A tryptophan stood at the end of a β-strand, just ahead of a proline–glycine turn, on the surface of a VOC domain-containing protein from Actinomycetota. The binder designed against this target was an antibody Fv.

Target sequence: MKTVAEIALFTDDVAAATSFYAGLLGGTPVAEWPGGAIFAAGASKLLVHERAAAAEDGPPNEDHFAFSVADLDASCDELRAHGLSFLVEPSAFPWGRSAYLRDPDGRLVELSEESA

Starting Fv: VH: QVQLQQSGAELVRPGTSVKISCKASGYSYSYNAIGWVKQRPGHGLEWIGDILLKNGNTNYNEKFKGKATLTADTSSSTAYMQLSSLTSEDSAVYFCATIGMFIDYWGQGTTLTVSS VL: DIQMTQSSSSFSVSLGDRTTITCKASEDLYDFLAWFQQKPGNAPRLLISGASNLQTGVPSRFSGSGSGKDYTLSITSLQTEDVATYYCQQFARLLRTFGGGTKLEIK

Predicted structure:
């Protein structure tokens, strides 16, 4: 079953965005680093991240949401069978295994594999 | 691909200052800050602070405010740490490291010896 | 400050054995914990991020587990090149803190 695991927001001012969402959500981030913060938002996470130039072989640094899946390769095969193509094929990243695609309006969407 | 090259070992007298450099090379843009870590026998690893290469913004461990000053030259991708009013307690190996969400790539370390 | 405690400073293990290293945080980390390996004369090396995410190039005999305040690094089938000091480190806060380290030695 696919669920919304994360909403990622990219910003030019991490401190200001972090303060805004801390106030809005009524709490401090569950993780912070110089270029970002993560907030708990119910069962999902809200990531605030510094905007930077995308690496040539990495995902775009664009606002997006991520769906969690139990089996990333199987999920991607099913989507390919329905005619969808991927911006970034299923790959290992420092945060885990993910794939990226565009919706019909060009919005970035991530599929992330659930941790064991 | 990311490499951090630190300046060489320093032998200095108490009461002086020293400036250690950390030059970053590589084309990954997933790392937005350079952090500094102190290692002494018996004291483990201590995080000193970090600096964003993009704009020079800093975060300091309160313990090291007044002791360490972090600067950066964004055009050369080089971070600097100046340690002032040196005492024997400042004798240590100092590492720089890339910081995104987590610490990933480390410099080779710079040994500082403060002796009378 | 989040205090990170590794209860064993050192212990000896036999080649081929399974071993575990524990790390306890003073606050919930929400899995924002990393494990580093350091050999004498070298910088630390990242082994595991996010409590359980094994980094590229790290042998599969290493694994991480745990949640909340309690985390474990496991090494199955210990090899000679695994002799090192292992540090946990939290990255839930801007003020990053490390455990005191656990040194593995061969019997």
């Amino acid at each position: 079953m696919k669920t919304v695991a994360e909403i990622a927001l990219f910003t030019d001012d991490v401190a200001a965005a972090t303060s805004f969402y801390a106030g809005l959500l009524g709490g401090t981030p569950v993780a912070e680093w110089p270029g970002g913060a993560i907030f708990a938002a119910g069962a999902s996470k809200l990531l605030v991240h510094e905007r930077a130039a995308a690496a040539e072989d990495g995902p775009p640094n664009e606002d997006h949401f991520a769906f969690s899946v139990a089996d990333l390769d199987a999920s991607c095969d099913e989507l390919r069978a329905h005619g969808l193509s991927f911006l970034v094929e299923p790959s290992a990243f420092p945060w885990g295994r993910s794939a990226y695609l565009r919706d019909p309006d060009g919005r970035l969407v991530e599929l992330s594999e659930e941790s064991a | 691909q990311v490499q951090l090259q630190q300046s060489g070992a320093e032998l200095v007298r108490p009461g002086t200052s020293v400036k250690i450099s950390c030059k970053a090379s590589g084309y990954s843009y997933s790392y937005n800050a350079i952090g500094w870590v102190k290692q002494r026998p018996g004291h483990g690893l201590e995080w000193i602070g970090d600096i964003l290469l993009k704009n020079g913004n800093t975060n300091y461990n309160e313990k090291f405010k007044g002791k360490a000053t972090l600067t950066a030259d964004t055009s050369s991708s080089t971070a600097y740490m100046q340690l002032s009013s040196l005492t024997s307690e400042d004798s240590a190996v100092y590492f720089c490291a890339t910081i995104g969400m987590f610490i990933d790539y480390w410099g080779q370390g710079t040994t500082l010896t403060v002796s009378s | 400050d989040i205090q990170m405690t590794q209860s064993s400073s050192s212990f000896s293990v036999s080649l081929g054995d399974r071993t575990t290293i524990t790390c306890k945080a003073s606050e919930d980390l929400y899995d924002f914990l990393a494990w580093f390996q350091q050999k004498p004369g070298n910088a630390p090396r990242l082994l595991i991020s996010g409590a359980s995410n094994l980094q590229t190039g790290v042998p599969s005999r290493f694994s991480g587990s745990g949640s909340g305040k309690d985390y474990t690094l496991s090494i199955t089938s210990l090899q000679t090149e695994d002799v090192a000091t292992y540090y946990c480190q939290q990255f839930a806060r801007l003020l990053r803190t490390f455990g005191g380290g656990t040194k593995l030695e061969i019997k």

Both the complexes and the binding outcomes described here were computed, not measured. H: and L: mark the binder's heavy and light chains, each numbered sequentially, and residues without a prefix belong to the target. The starting Fv could not be placed reliably on the target. Each mutant was made from the best design so far and compared with it.

With L:Arg93Tyr in CDR-L3, binding was likely to be poorer. An aromatic ring replaced a positive charge, but neither version settled into a dependable orientation, so no contact could explain the decline. Arginine stayed.

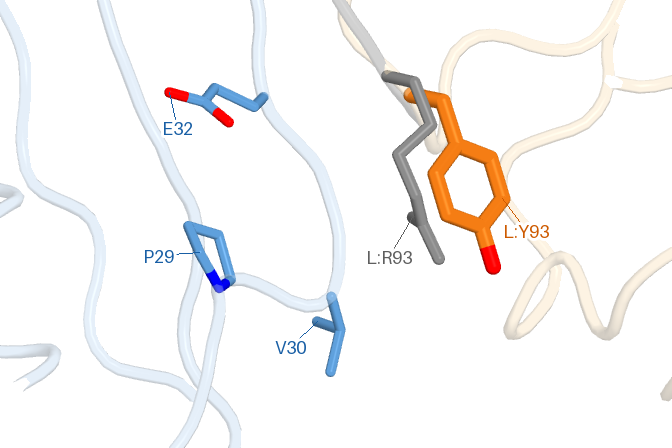
L:Arg93Tyr near Pro29, Val30 and Glu32, with the old side chain gray, the new one orange and target residues blue. Only one of the repeated predictions is pictured each time, with dashes for its possible hydrogen bonds; the text counts only contacts that most of the models share.

Two CDR-H3 mutations, H:Ile99Tyr and H:Met101Phe, weakened predicted binding. Both added aromatic bulk, yet the Fv's placement remained uncertain and the cause could not be traced. The pair was dropped.

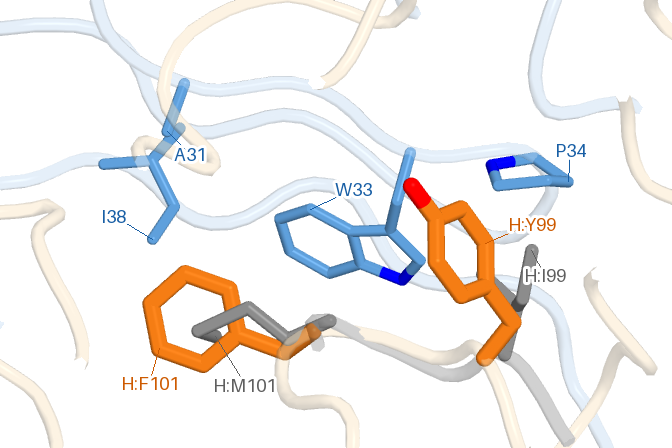
H:Ile99Tyr and H:Met101Phe with Ala31, Trp33, Pro34 and Ile38.

H:Leu52Lys with L:Ala92Ile was expected to raise affinity, and both were kept. A well-defined complex now appeared. In CDR-H2, H:Lys52 lay against Pro34, hydrogen-bonded to its backbone and formed a salt bridge with Glu50, polar interactions that a leucine side chain cannot make. In CDR-L3, L:Ile92 rested on Ala31 and made a backbone-to-backbone hydrogen bond with Glu32. Either mutation could have helped fix the orientation.

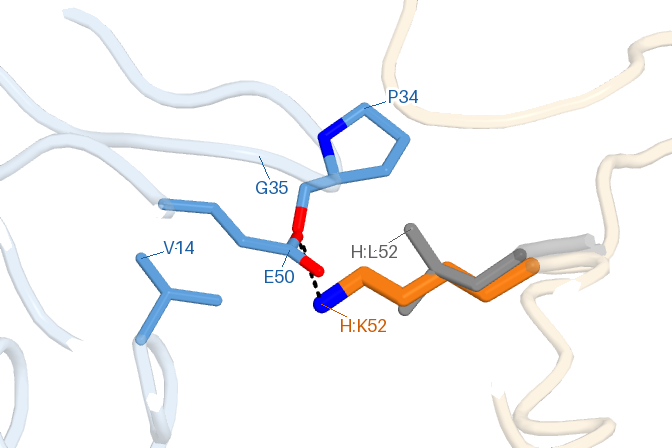
H:Leu52Lys beside Pro34, Gly35 and Glu50.

As for H:Tyr27Phe, H:Tyr29His, H:Asn59Ser and L:Phe32Tyr, the binder was predicted to bind far worse, and all were discarded. H:Tyr27 had hydrogen-bonded to the backbone of Ala53 through Ala55, while H:Tyr29 had lain against Ala55, Gly58 and the Phe93–Trp95 loop. H:Asn59 had grazed Pro34, and L:Phe32 had covered Ala31 and Ile38. The mutant no longer docked convincingly. Changing both CDR-H1 tyrosines was a plausible cause, though unproven.

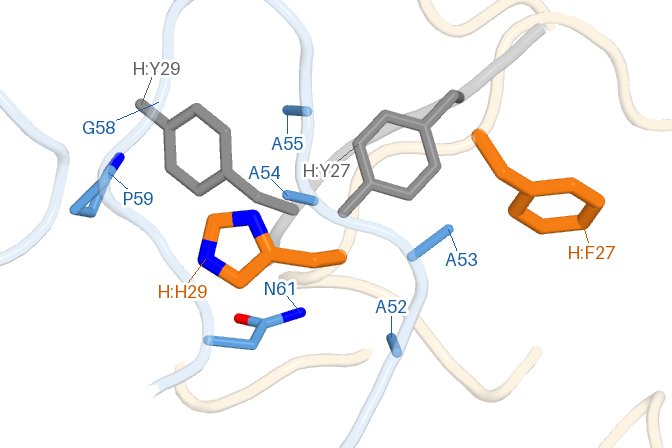
H:Tyr27Phe and H:Tyr29His near Ala52 through Ala55, Gly58 and Pro59.

When H:Met101Gln and L:Leu94Ile were made, binding was likely to be better, and both were carried forward. Glutamine leaned on Trp33 as methionine had. Isoleucine in CDR-L3 kept leucine's contact with Glu32 and Trp33 but let go of Pro34, while L:Gln55 came to rest on Pro94. These small shifts did not reveal which mutation mattered.

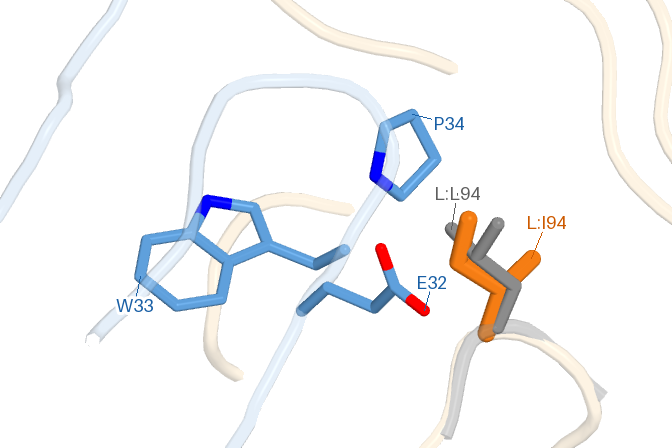
L:Leu94Ile beside Glu32, Trp33 and Pro34.

The combination of H:Asp50Leu, H:Gly100Ser, L:Ser49Thr and L:Arg93Lys weakened modelled binding and was set aside. Leucine sat closer against Pro34 than aspartate had, and serine, like glycine, only brushed Trp33. However, the framework residue L:49 lost its hydrogen bond to the Pro94 backbone, and lysine did not reproduce arginine's bond to the Val30 backbone. The Fv shifted and L:Gln55 left Pro94, so the cost may have been spread across the interface.

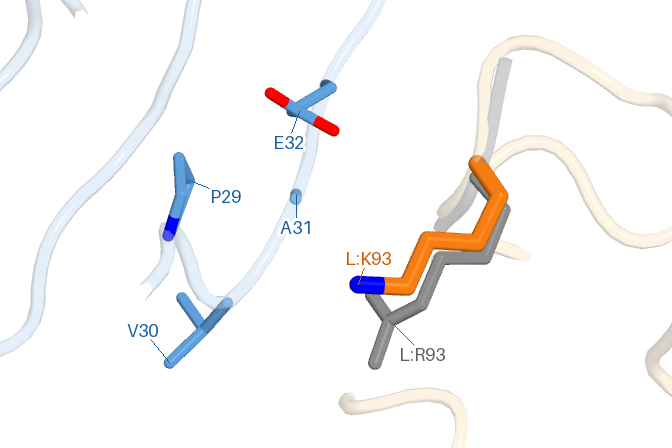
L:Arg93Lys alongside Pro29, Val30, Ala31 and Glu32.

H:Tyr27Leu, H:Tyr31Met, H:Gln101Tyr and L:Ile92Leu together were expected to lower affinity sharply, and none was kept. Beforehand, H:Tyr27 had no lasting contact and H:Tyr31 only skimmed Ala52, whereas H:Gln101 met Trp33 and L:Ile92 held Ala31 and Glu32. Afterwards the complex was ill-defined. Reshaping the residues beside the target's strand may have unseated the Fv, but no mutation was isolated.

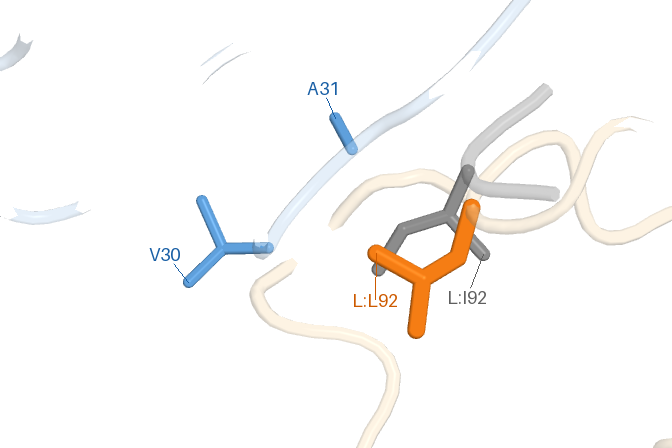
L:Ile92Leu next to Val30 and Ala31.

As for L:Tyr30Ala in CDR-L1, the binder was predicted to bind better, and the mutation was retained. Tyrosine had made only glancing contact with Val30, and alanine made no persistent contact. With no new interaction to credit, the ring may simply have been unhelpful bulk at the rim.

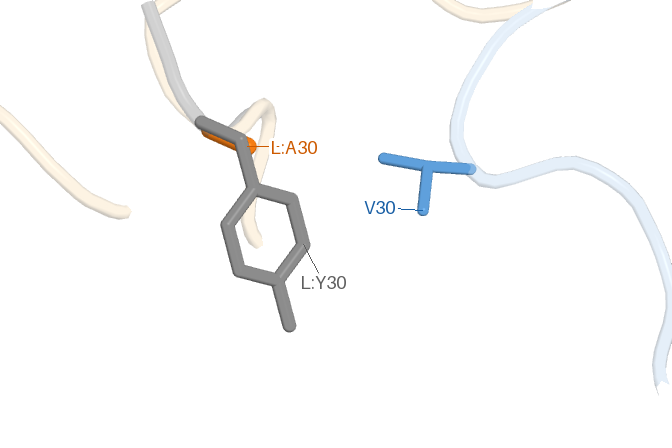
L:Tyr30Ala near Val30.

With H:Gln101Met and L:Ile94Tyr, binding was likely to be much poorer, so both were rejected. Methionine preserved the contact with Trp33. Tyrosine reached Pro34 as well as Glu32 and Trp33, but the backbone hydrogen bond that L:Ile94 had by then formed with Glu32 disappeared. Since methionine had been accommodated earlier, the large ring was the likelier problem, although the pair could not be separated.

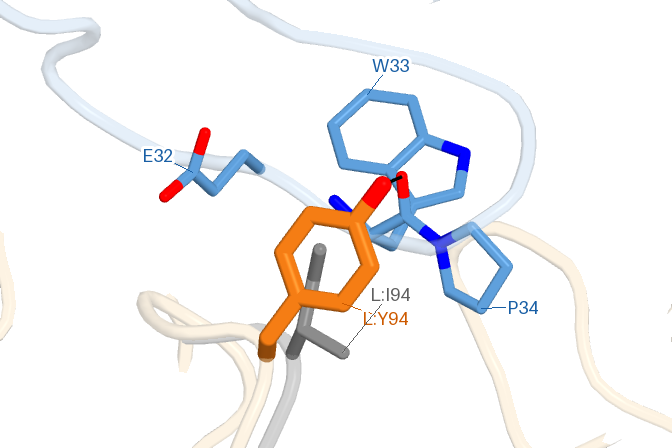
L:Ile94Tyr against Glu32, Trp33 and Pro34.

In CDR-L3, L:Phe91Ala strengthened predicted binding and was adopted. Both side chains scarcely reached Glu32. H:Tyr29 gained contact with Phe93, while H:Phe102 left Trp95 and L:Ile94 lost its backbone bond to Glu32. This mixed exchange did not explain the gain, but it suggested that losing that bond was not costly in itself.

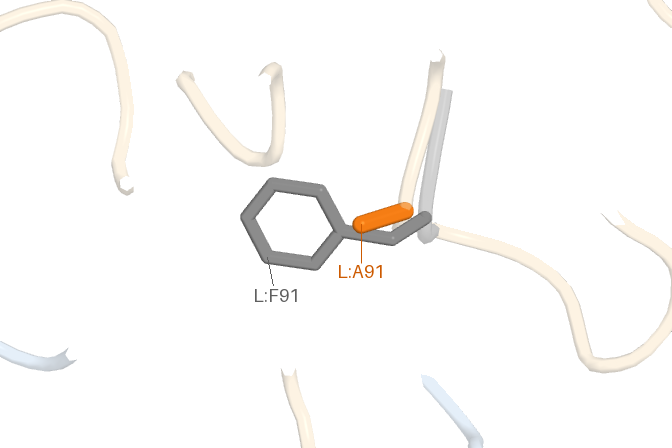
L:Phe91Ala, with no target residue near enough to be drawn.

H:Asn32Asp, H:Ile99Val, H:Asp104Val and L:Ile92Ala were jointly expected to raise affinity, and all four were carried forward. In CDR-H1, aspartate kept asparagine's contact with Gly35 and added a hydrogen bond to Trp33, whose indole NH is a natural partner for a carboxylate. H:Val99 still met Pro34, and H:Val104 gave Pro94 a closer, nonpolar neighbour. L:92, alanine once more, gave up Val30 and Ala31 but kept its backbone bond to Glu32, which needs no particular side chain. L:Ile94 regained its own bond to Glu32, and H:Tyr29 left Ala55. The credit belonged to the set.

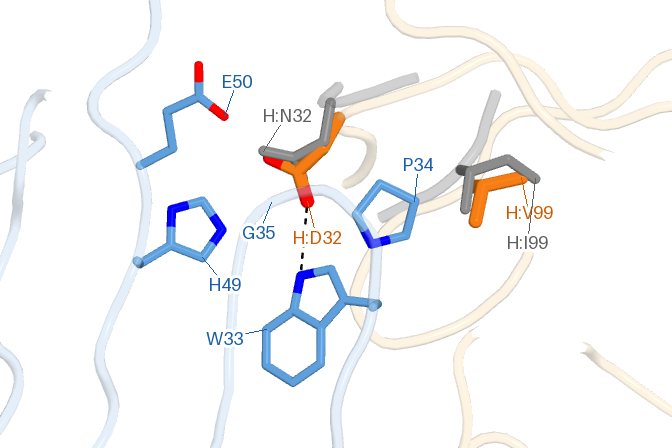
H:Asn32Asp and H:Ile99Val among Trp33, Pro34, Gly35, His49 and Glu50.

As for H:Lys54Arg with L:Arg93Val, the binder was predicted to bind about as well as before, and the pair was not kept. Arginine in CDR-H2 maintained lysine's salt bridge with Glu50, suggesting that either cation would serve. L:Arg93 by now only brushed Pro29, Val30 and Glu32, so valine, still grazing Glu32, had little to lose.

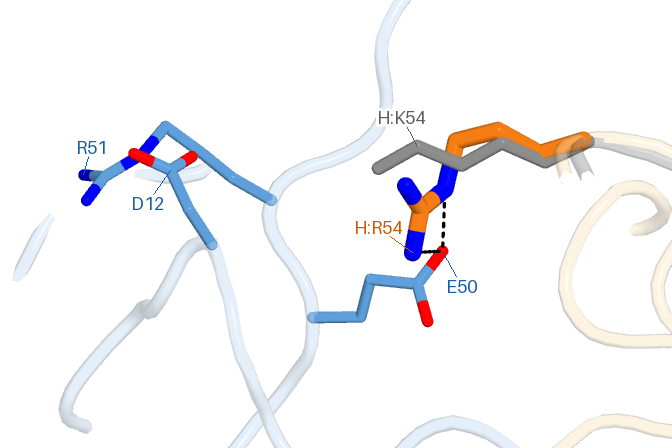
H:Lys54Arg with Asp12, Glu50 and Arg51.

With H:Ala33Asp in CDR-H1, binding was likely to be comparable, and alanine remained. Aspartate still lay against Pro34 but brought a negative charge close to Glu50. H:Asp32 lost its bond to Trp33 and its contact with Gly35, and H:Lys52 lost its bond to the Pro34 backbone. The contacts did not explain why this cost so little.

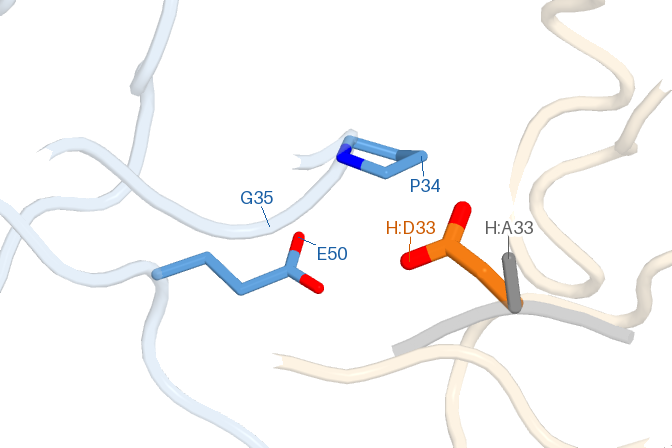
H:Ala33Asp near Pro34, Gly35 and Glu50.

Two CDR-L1 mutations, L:Ala30Val and L:Phe32Tyr, left modelled binding much as it was and were not adopted. Valine pressed more closely on Val30 than alanine had. Tyrosine covered Val30, Ala31 and Ile38 like phenylalanine and added a hydrogen bond to Lys45, while H:Tyr29 lost Gly58. An exposed hydrogen bond competes with water, which may be why it brought no evident benefit.

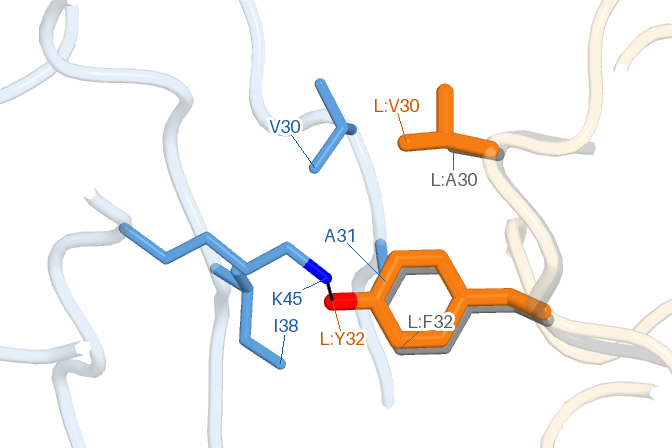
L:Ala30Val and L:Phe32Tyr with Val30, Ala31, Ile38 and Lys45.

L:Ser49Ala was expected to leave affinity intact, and serine stayed. Without the hydroxyl, this framework position lost its hydrogen bond to the Pro94 backbone and most of its contact with that residue. L:Asn53 also lost its bond there, and H:Phe102 moved off the proline. Yet L:Gln55 took up a bond to the same backbone and L:Asn53 settled against Trp95, so neighbours appeared to compensate.

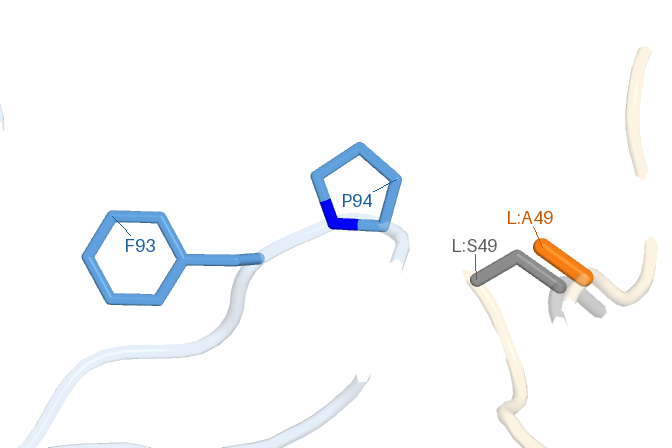
L:Ser49Ala beside Phe93 and Pro94.

As for H:Tyr31Met, the binder was predicted to bind better, and the mutation was kept. Neither side chain held the target consistently, but the rest of CDR-H1 engaged more fully. H:Ser28 and the backbone of H:Tyr29 hydrogen-bonded to Asp57, and H:Tyr29 reached Pro94. The effect seemed indirect, with flexible methionine perhaps letting the loop settle. It also made this mutation an unlikely culprit in the earlier four-part mutant that contained it.

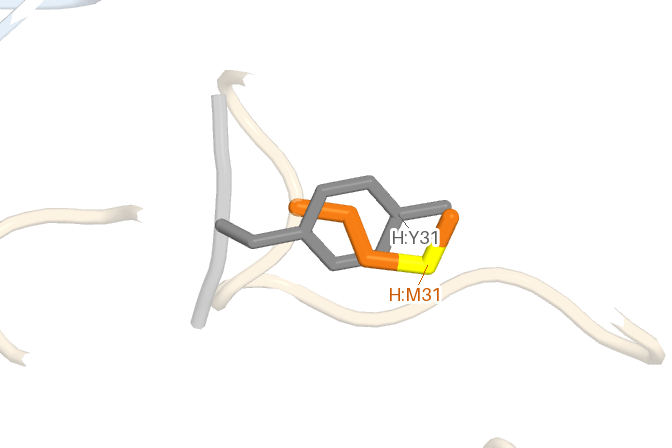
H:Tyr31Met, with no target residue within drawing range.

When H:Tyr27Asn and H:Ser28Phe were made, binding was likely to be poorer, and both were dropped. Asparagine kept tyrosine's contact with Ala55, but phenylalanine merely grazed Ala55 and could not replace serine's hydrogen bond to Asp57. H:Tyr29 lost both its bond and its contact with Asp57, and H:Asp32 no longer lay against Trp33. New contacts from H:Tyr29 to Ala55 and from H:Val104 to Pro94 apparently did not compensate.

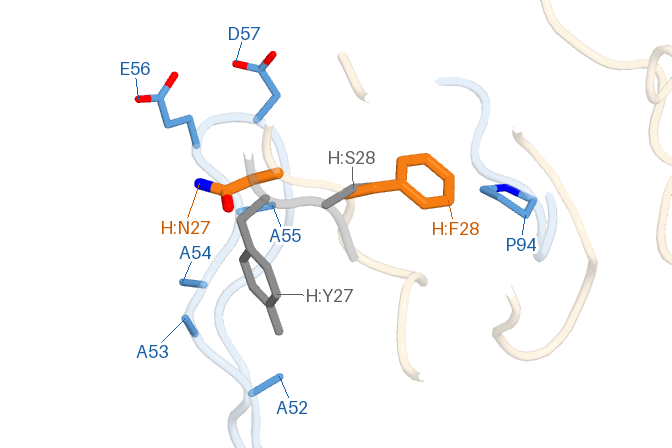
H:Tyr27Asn and H:Ser28Phe along Ala52 through Asp57, with Pro94.

The best design overall was the one completed by H:Tyr31Met. It had a confidently modelled interface and was predicted to bind far better than the starting Fv.

Final Fv: VH: QVQLQQSGAELVRPGTSVKISCKASGYSYSMDAIGWVKQRPGHGLEWIGDIKLKNGNTNYNEKFKGKATLTADTSSSTAYMQLSSLTSEDSAVYFCATVGQFIVYWGQGTTLTVSS VL: DIQMTQSSSSFSVSLGDRTTITCKASEDLADFLAWFQQKPGNAPRLLISGASNLQTGVPSRFSGSGSGKDYTLSITSLQTEDVATYYCQQAARILRTFGGGTKLEIK

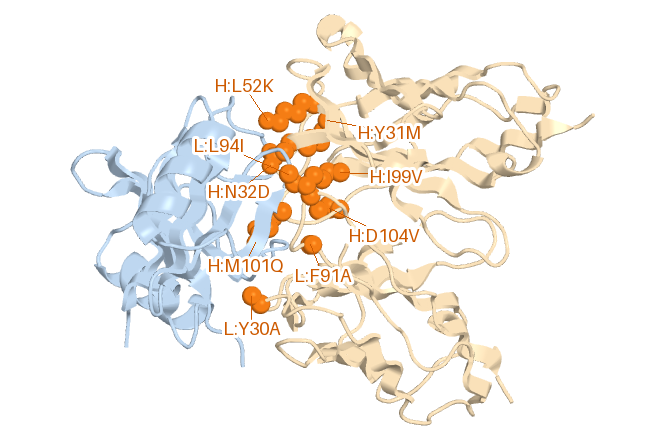
The final complex, with the target pale blue, the binder pale orange and side chains that differ from the start as orange spheres.

The predictions favored a binder that surrounded Trp33 and Pro34. H:Asp32 hydrogen-bonded to Trp33 and His49, H:Gln101 and L:Ile94 lay against the tryptophan, and H:Ala33 met the proline. Glu50 was paired with positive side chains at H:52 and H:54. Along the strand, L:Ala92 and L:Ile94 bonded to Glu32 through their backbones, while an aromatic ring at L:32 covered Val30, Ala31 and Ile38.

On the loops, the favored arrangement had a small hydrogen-bond donor at H:28 for Asp57, with H:Tyr27 on Ala55 and H:Tyr29 spanning Asp57 and Phe93–Trp95. H:Phe102 met Pro94, and polar light-chain residues such as L:Ser49 and L:Asn53 bonded to that loop's backbone.

The predictions disfavored tyrosine at L:30 and H:31 and phenylalanine at L:91, where the rings made little contact. Replacing H:Tyr27 or H:Tyr29, or placing aromatic rings at H:28, H:99, H:101 or L:94, also accompanied weaker predicted binding, though only ever in combination with other mutations.